# Fitting a nanobody to a mixed surface on a DUF192 protein

How can a binder cover exposed hydrophobic side chains while also satisfying the polar groups among them? The site on this bacterial DUF192 domain-containing protein posed that problem, with aromatic rings, charged residues and open stretches of backbone lying close together.

Target sequence: MFKTMVVARLQKNNAVISDHVIQADTFGKRLKGLIGYKQLPPNHSILIKPCKSIHTFFMRFPIDVLFLSDQNDVIAMYKALQPYRITATVRKACAVLETNAGVIITHQISLRDQLRFEI

Starting nanobody: QVQLVESGGGLVQAGGSLRLSCAASGLTLSLYLLGWFRQAPGKEREFVAAISWGGETGYADSVKGRFTISRDNSKNTQYLQMNSLKPEDTAVYYCAAVRPYYYYSSEESAYWGQGTQVTVSS

Folding the sequences together gives this model.
């Protein structure tokens, strides 16, 4: 099955923060599919849109979480969010990007940074 | 409308046991991920236990082996059996019903109960 590859870049330095963005509108049970992994596959991320809150129930690894405005500005984030957590509702969020833990630190992602999604 | 109501809290001596219940109305608990959280005064709410719609369970390290989460689908109720209680288990305990993974708009990830106090005296 052919999948369309979407890349996420950090606008401020053009860094690729994910080269395989999975759009969650087609993966309603994606957490079950991660059974047996200690992380997302390398450079993978999950984009959930629309979304203002997430949870990590029954995940087996921590993740980095970026809440995005309608302009893809980072308006809230969680570093290494552990399994069995529920985030606050970010009222102005339009989407959430979930990545492996460490991506925020590695790329020095800060509030108000902007992301760009490219095919 | 959706309502989660906890019961079974109270005062208990260290080493004792309590069984918390969380009865739901306005939703079918068997379709949700279920959990318990707790909050002690001056502390952030912390995870205690969870059970999936398929029966898989998870526990915080601090309660593993002492607490057991379960559900009774015929009564639309989940339970937390708390054994070997310690003073550090003193907290308000909240039940939660956590949405399946589909997010659609501005909805909350979870429904919460109002909480029940558990106090463990030494």
């Amino acid at each position: 099955m052919f999948k369309t590859m979407v890349v996420a870049r950090l606008q401020k330095n053009n860094a690729v923060i994910s080269d395989h963005v999975i759009q969650a509108d087609t993966f309603g049970k994606r957490l079950k599919g991660l059974i047996g992994y200690k992380q997302l596959p390398p450079n993978h991320s999950i984009l959930i849109k629309p979304c203002k809150s997430i949870h990590t129930f029954f995940m087996r690894f921590p993740i980095d979480v970026l809440f995005l405005s309608d302009q893809n500005d980072v308006i809230a984030m969680y570093k290494a969010l552990q399994p069995y957590r529920i985030t606050a509702t970010v009222r102005k969020a339009c989407a959430v990007l979930e990545t492996n833990a460490g991506v925020i630190i590695t790329h020095q992602i800060s509030l108000r940074d902007q992301l760009r999604f490219e095919i | 409308q959706v309502q989660l109501v906890e019961s079974g809290g109270g005062l208990v001596q260290a080493g004792g046991s309590l069984r918390l219940s969380c009865a739901a109305s306005g939703l079918t608990l068997s379709l949700y991920l279920l959990g318990w959280f707790r909050q002690a005064p001056g502390k952030e709410r912390e995870f205690v236990a969870a059970i999936s719609w398929g029966g898989e369970t998870g526990y915080a390290d601090s309660v593993k082996g002492r607490f057991t989460i379960s559900r009774d689908n015929s009564k639309n109720t989940q339970y937390l059996q708390m054994n070997s209680l310690k003073p550090e288990d003193t907290a308000v305990y909240y039940c939660a019903a956590v949405r399946p993974y589909y997010y659609y708009s501005s909805e909350e990830s979870a429904y919460w109960g109002q909480g029940t106090q558990v106090t463990v005296s030494s």

Residues are numbered sequentially along each chain, not by an antibody scheme. All structures here were predicted, and every binding outcome was computed from them rather than measured.

At the start, the nanobody's CDR1, CDR2 and framework residues gathered around the target's Phe57, Phe58, Tyr84 and Ile86, while CDR3 ran past its Lys52 to His55 stretch. Each design added mutations to the baseline, meaning the best binder up to that point.

## 1. Tyr102Arg + Ser105Val

With Tyr102Arg + Ser105Val, the binder was predicted to hold the target more firmly. In CDR3, Tyr102 had rested against target Gly28. In a shifted pose, arginine formed a salt bridge with target Glu98, hydrogen-bonded to the backbone of Leu31 and His55, and lay along Lys32 and Ile35. Its long chain and charged tip seemed suited to this mixed patch. Val105 met target Pro50, which serine had only grazed. Both mutations entered the baseline, their contributions not yet separated.

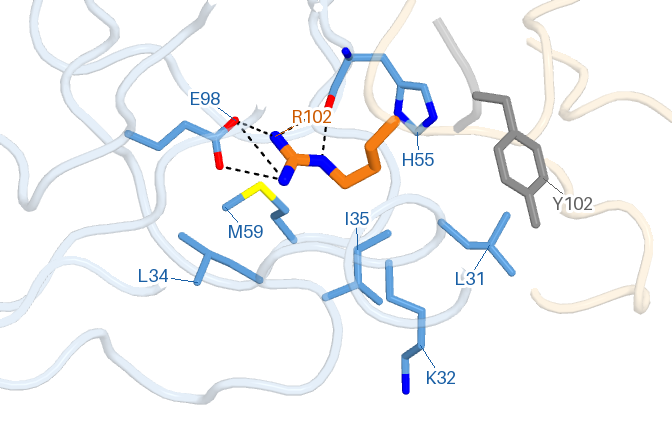
Tyr102Arg, with the old side chain in gray laid onto the new pose, the new one in orange, and target residues including Leu31, His55 and Glu98 in blue. These views use one predicted model apiece and draw its polar contacts as dashes; the text counts only contacts that most of the models share.

## 2. Tyr103Phe + Tyr104Lys

Tyr103Phe + Tyr104Lys was expected to lower affinity. The binder's Tyr103 had nestled among target Arg30, Ile48, Ile54 and Val96, hydrogen-bonding to Glu98; phenylalanine, lacking the hydroxyl, only brushed Pro50. Lys104 lost the backbone hydrogen bonds that tyrosine had made with target Lys52 and Ser53. Either loss could have been responsible, and the baseline stood.

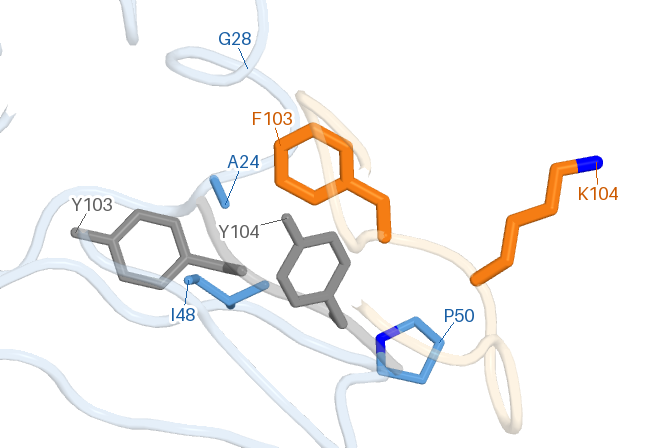
Tyr103Phe + Tyr104Lys near target Ile48 and Pro50, with the old binder laid onto the new pose.

## 3. Val98Asp + Pro100Gly

Following Val98Asp + Pro100Gly, the binder was predicted to bind far less tightly. Its Val98 had touched target His55, Phe57 and Ile86, while Pro100 had made little contact. The variant could not be placed reliably. A charge in hydrophobic surroundings or a floppier CDR3 might explain that.

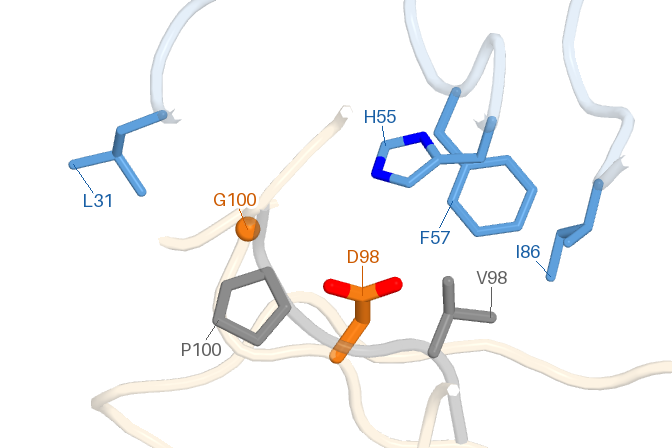
Val98Asp + Pro100Gly with target Leu31, His55, Phe57 and Ile86.

## 4. Ala50Trp + Arg102Leu

When Ala50Trp + Arg102Leu was applied, computed binding fell sharply. Ala50 in CDR2 had sat against target Phe57, Phe58 and Tyr84, probably leaving little room for tryptophan, and leucine could not reproduce Arg102's salt bridge. No trustworthy pose emerged, so both explanations remained inferences.

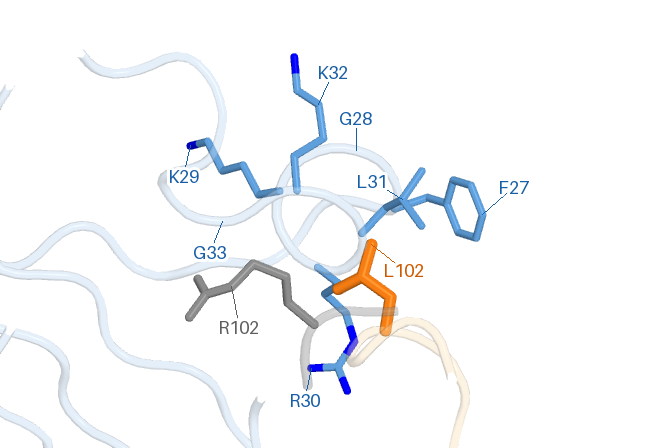
Arg102Leu beside target residues Phe27 to Gly33, with the variant laid onto the earlier design's pose.

## 5. Ser106Phe

With Ser106Phe applied, modelled binding stayed about level. This CDR3 serine had only skimmed target Thr89, and phenylalanine found no lasting partner, so the extra hydrophobic surface apparently went unused. The baseline kept serine.

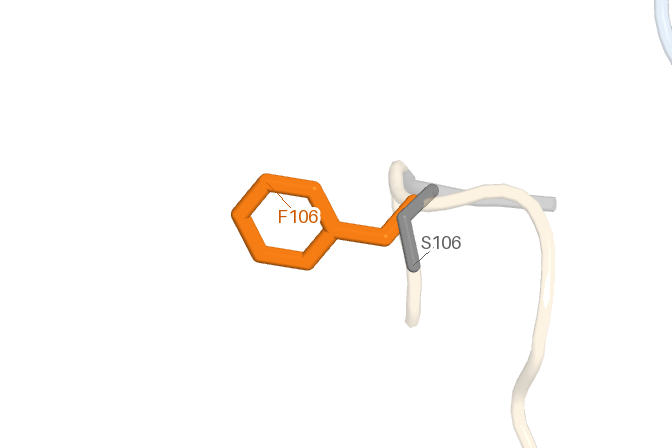
Ser106Phe, with no target residue close enough to be drawn.

## 6. Leu33Phe

The Leu33Phe variant was predicted to keep roughly the baseline's affinity. Like leucine, the new CDR1 ring lay against target Phe57 and Phe58. It also reached His55, but the binder's Tyr101 let go of target Phe27. The mutation was not retained.

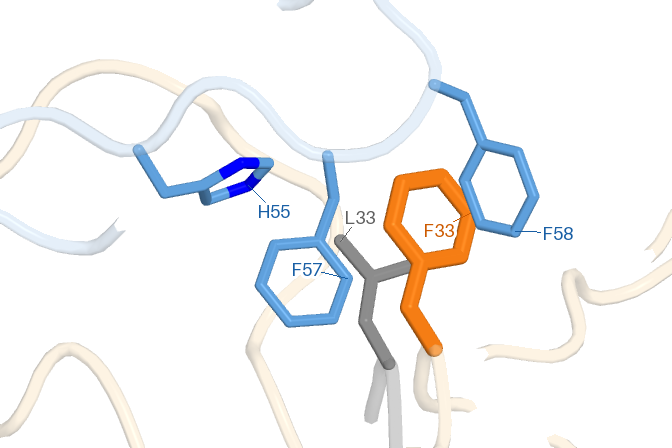
Leu33Phe beside target His55, Phe57 and Phe58.

## 7. Gly58Arg + Tyr103Asn

With Gly58Arg + Tyr103Asn, the modelled binder held the target less firmly. Arg58 in CDR2 leaned on target Tyr84, which glycine had hardly reached. Asn103, however, kept only a faint touch on target Ile48, and the pose shifted. Losing tyrosine's extensive contacts was a plausible cause, though it was not tested alone.

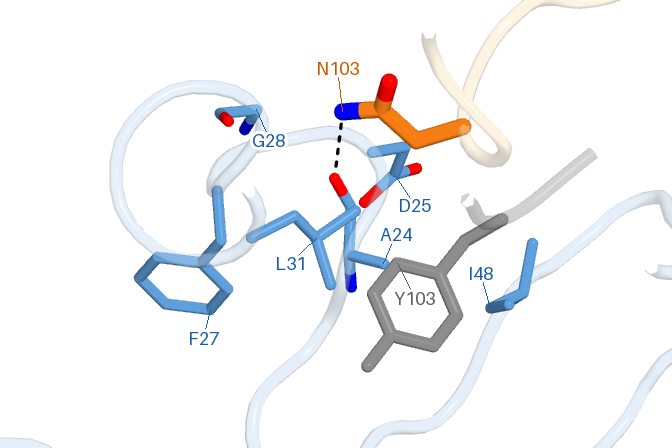
Tyr103Asn near target Phe27, Leu31 and Ile48, with the old binder laid onto the new pose.

## 8. Leu33Pro + Tyr104Arg

Leu33Pro + Tyr104Arg was expected to reduce affinity. Pro33 kept target Phe58 but lost Phe57. Arg104 preserved the backbone hydrogen bonds to target Lys52 and Ser53, without tyrosine's packing against Ser53 and His55. Thinner coverage of the aromatic patch, or a positive charge near Lys52, may have hurt.

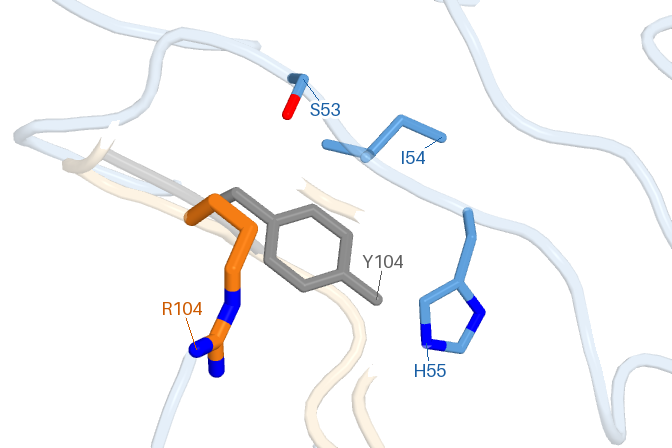
Tyr104Arg beside target Ser53, Ile54 and His55.

## 9. Arg102Thr

Following Arg102Thr, the binder was predicted to bind less tightly. Threonine still touched target Lys32 and Ile35, but the Glu98 salt bridge and the hydrogen bonds to Leu31 and His55 disappeared. Neighboring Tyr103 in the binder also lost some packing. This single mutation showed that arginine mattered in the model, probably through both reach and charge.

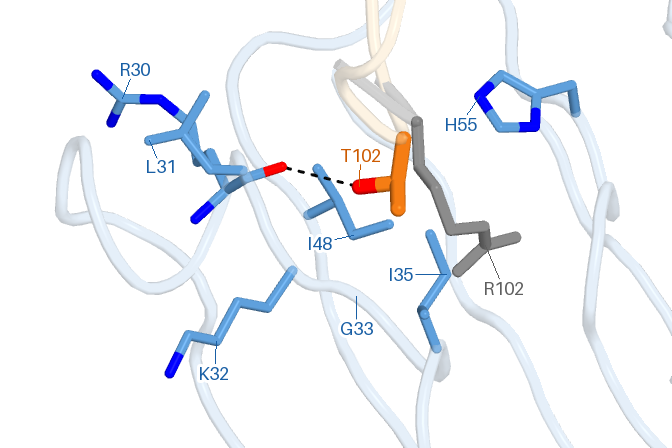
Arg102Thr among target residues including Leu31, Lys32, Ile35 and His55.

## 10. Glu56Arg

When Glu56Arg was applied, computed binding stayed essentially flat. Both side chains at this CDR2 position rested against target Phe58, although arginine brought its charge close to target Arg60. The contact seemed indifferent to the sign of the charge, and glutamate stayed.

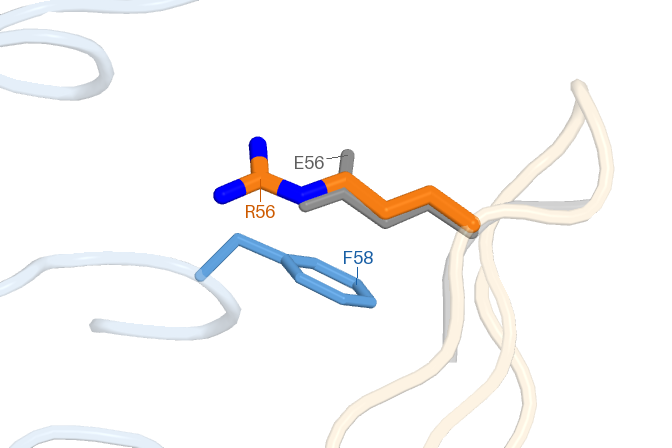
Glu56Arg beside target Phe58.

## 11. Gly58Pro

With Gly58Pro applied, the predicted interaction weakened. Proline made fuller contact than glycine with target Phe58 and Tyr84, but the binder's Ala50 lost Tyr84 and its Arg102 lost the backbone hydrogen bond to target Leu31. Filling this space may have disturbed the fit elsewhere.

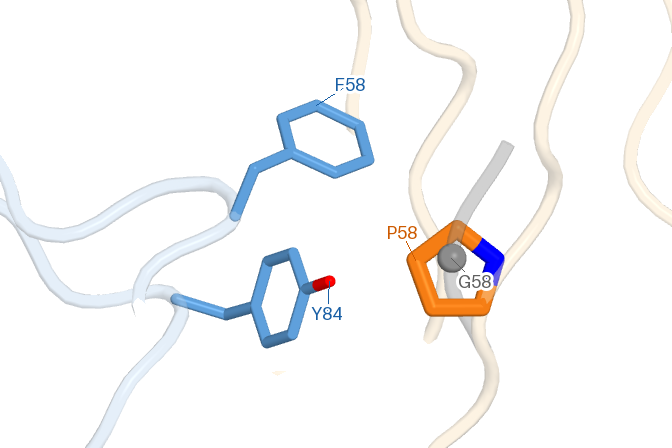
Gly58Pro beside target Phe58 and Tyr84.

## 12. Leu33Asp + Arg102Tyr

The Leu33Asp + Arg102Tyr variant was predicted to lose affinity. Asp33 held on to target Phe58 but not Phe57. In a shifted pose, Tyr102 lay against target Phe27, giving up arginine's salt bridge and hydrogen bonds. That echoed design 9, although aspartate may have contributed too.

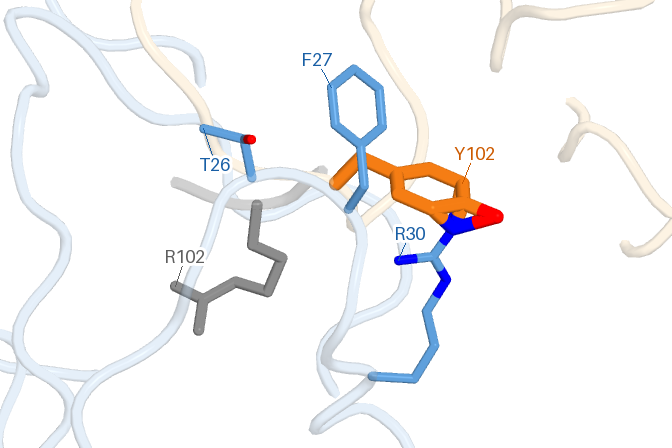
Arg102Tyr near target Thr26, Phe27 and Arg30, with the old binder laid onto the new pose.

## 13. Leu33Gln

With Leu33Gln, the modelled binder held the target about as firmly as the baseline did. Glutamine preserved leucine's contacts with target Phe57 and Phe58, despite small rearrangements in CDR3. The position evidently tolerated a neutral polar side chain that could reach both rings. Leucine was kept.

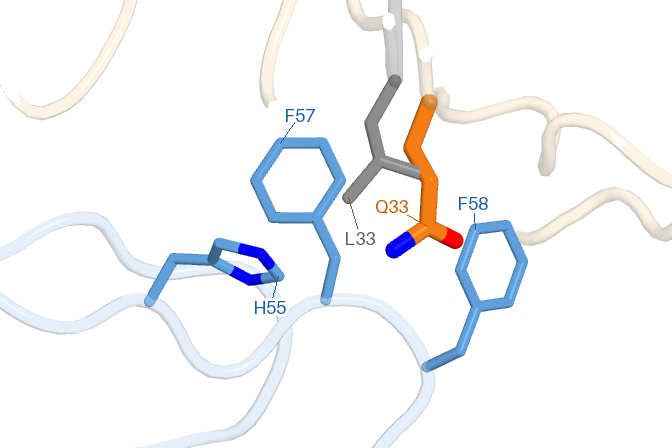
Leu33Gln with target His55, Phe57 and Phe58.

## 14. Val105Asp

Val105Asp was expected to leave affinity largely intact. Aspartate maintained valine's contact with target Pro50 and added a salt bridge to Lys52. Such pairs often yield little at a protein surface, where water already satisfies both charges. Valine remained in the baseline.

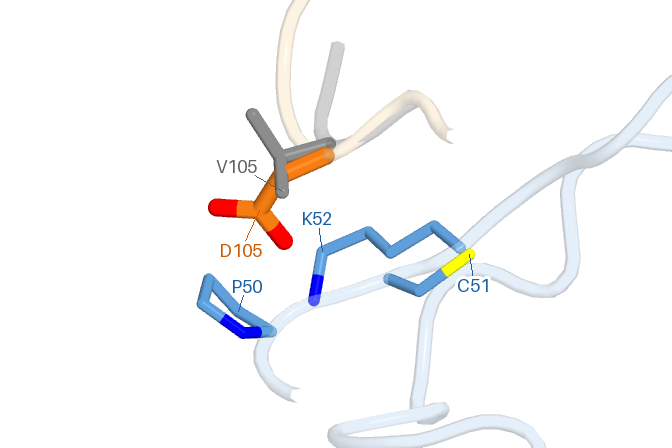
Val105Asp beside target Pro50, Cys51 and Lys52.

## 15. Arg102Tyr + Ser109Tyr

Following Arg102Tyr + Ser109Tyr, the binder was predicted to bind much less tightly. Tyr102 touched target Leu31 and Ile48 without arginine's polar bonds, while the binder's Tyr103 lost target Gly33 and Ile48. Tyr109 pressed against target Ser53, which serine had only brushed. The added bulk may have compounded the loss of arginine.

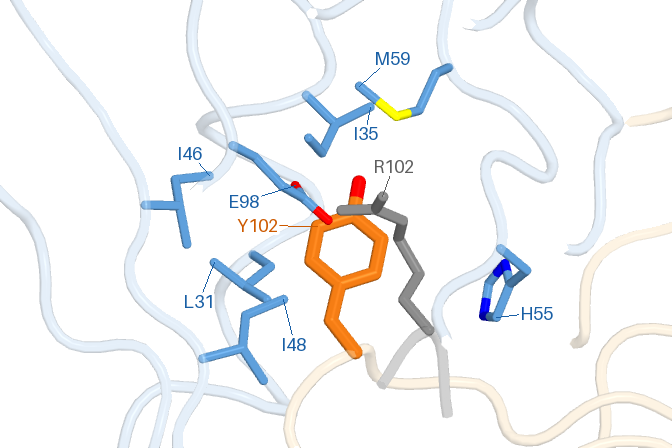
Arg102Tyr among target residues including Leu31, Ile48, His55 and Glu98.

## 16. Tyr104Glu

When Tyr104Glu was applied, computed binding went up. Glutamate kept the backbone hydrogen bonds to target Lys52 and Ser53 while shedding tyrosine's packing. The binder's Arg102 gained a backbone hydrogen bond to target Arg30 and contact with Met59, and Pro100 replaced Tyr101 in bonding to target His55.

The loop may have settled better, or a negative charge may have suited this basic region, which would fit the earlier lysine and arginine designs. Glu104 formed no salt bridge, however, so its own contacts did not explain the gain. This design became the baseline.

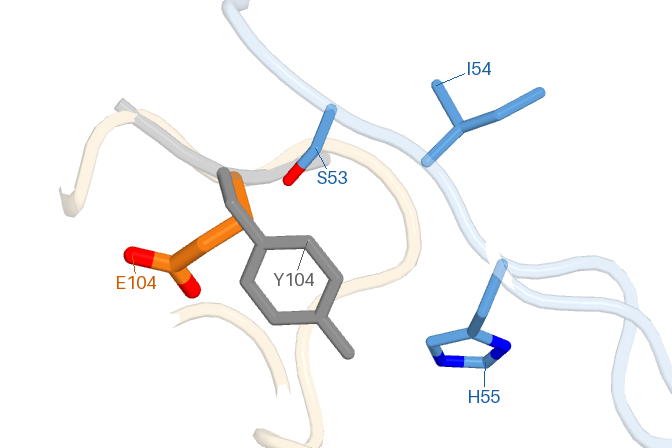
Tyr104Glu beside target Ser53, Ile54 and His55.

## 17. Arg102Gly

With Arg102Gly applied, the modelled interaction weakened. Arginine's whole network, including the salt bridge to target Glu98, gave way to a glancing contact with Phe27, and the pose shifted. Even the backbone hydrogen bonds vanished, suggesting that the side chain had held the loop in place. Arginine stayed.

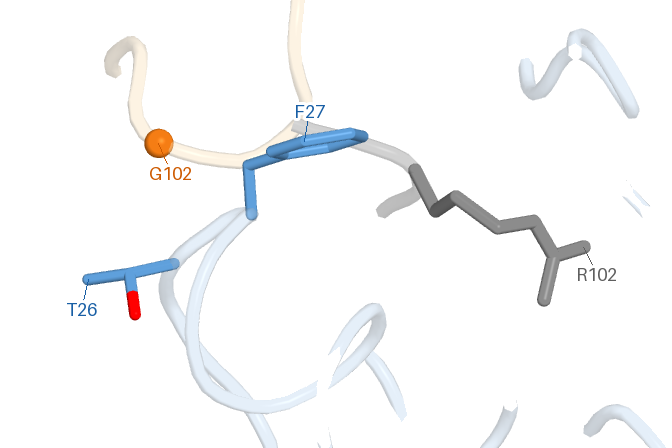
Arg102Gly near target Thr26 and Phe27, with the old binder laid onto the new pose.

## 18. Leu33Glu + Ser109Leu

The Leu33Glu + Ser109Leu variant was predicted to lose affinity. Glu33 traded target His55 and Phe57 for Phe58. Leu109 covered target Ser53, Ile54, His55 and Ile86 far more closely than serine had, but the binder's Arg102 lost its backbone hydrogen bonds to target Arg30 and Leu31. Either mutation could have unsettled the loop, and neither was kept.

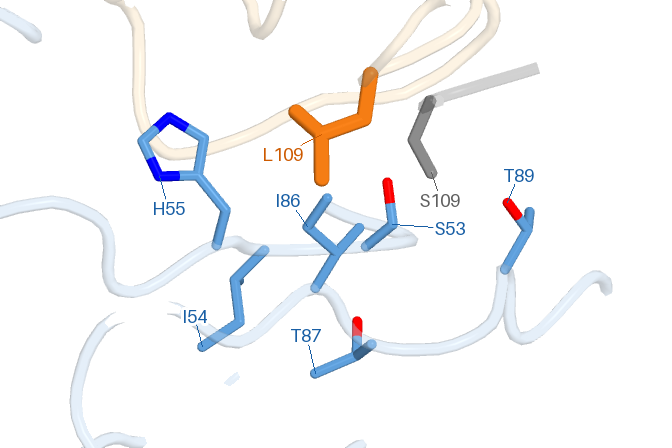
Ser109Leu among target residues including Ser53, Ile54, His55 and Ile86.

## What this target wants

Design 16 was the best overall, carrying Tyr102Arg + Tyr104Glu + Ser105Val. Its predicted binding was far better than the starting nanobody's, though the modelled interface was only moderately confident.

Final nanobody: QVQLVESGGGLVQAGGSLRLSCAASGLTLSLYLLGWFRQAPGKEREFVAAISWGGETGYADSVKGRFTISRDNSKNTQYLQMNSLKPEDTAVYYCAAVRPYRYEVSEESAYWGQGTQVTVSS

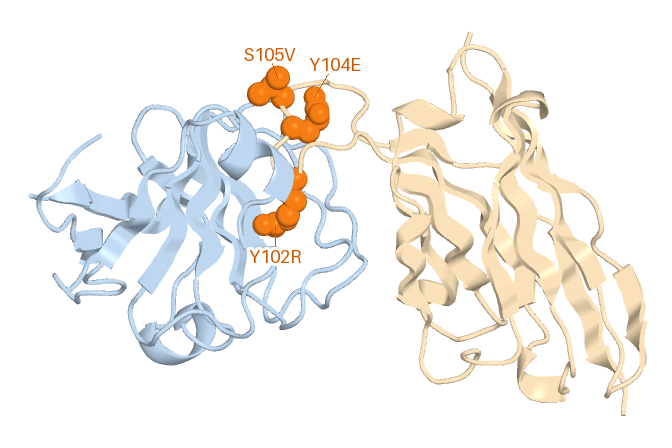
The final complex, with the target in pale blue, the binder in pale orange and side chains that differ from the start as orange spheres.

The predictions favored a CDR3 anchored around target Glu98. Binder position 102 called for arginine, which paired with that glutamate while bonding to the target's backbone. Tyr103 supplied a ring for the neighboring hydrophobic residues and a hydrogen bond to Glu98, although it was only replaced in double mutants. Position 104 did best as glutamate, with its backbone paired to target Lys52 and Ser53.

Around target Phe57, Tyr84 and Ile86, the models favored keeping the binder's compact Ala50 and Val98, along with Gly58. At binder position 33, leucine, phenylalanine and glutamine all maintained contact with target Phe57 and fared alike. The mutations tried at binder positions 56, 105 and 106 made little predicted difference.

Above all, the predictions argued against replacing Arg102 or putting proline at binder position 58. On the weaker evidence of paired mutations, they also disfavored losing Tyr103 or Pro100, acids at 33 or 98, proline at 33, positive charge at 104, and bulk at 50 or 109. New local contacts tended not to pay when the hydrogen bonds around Arg102 were lost in exchange.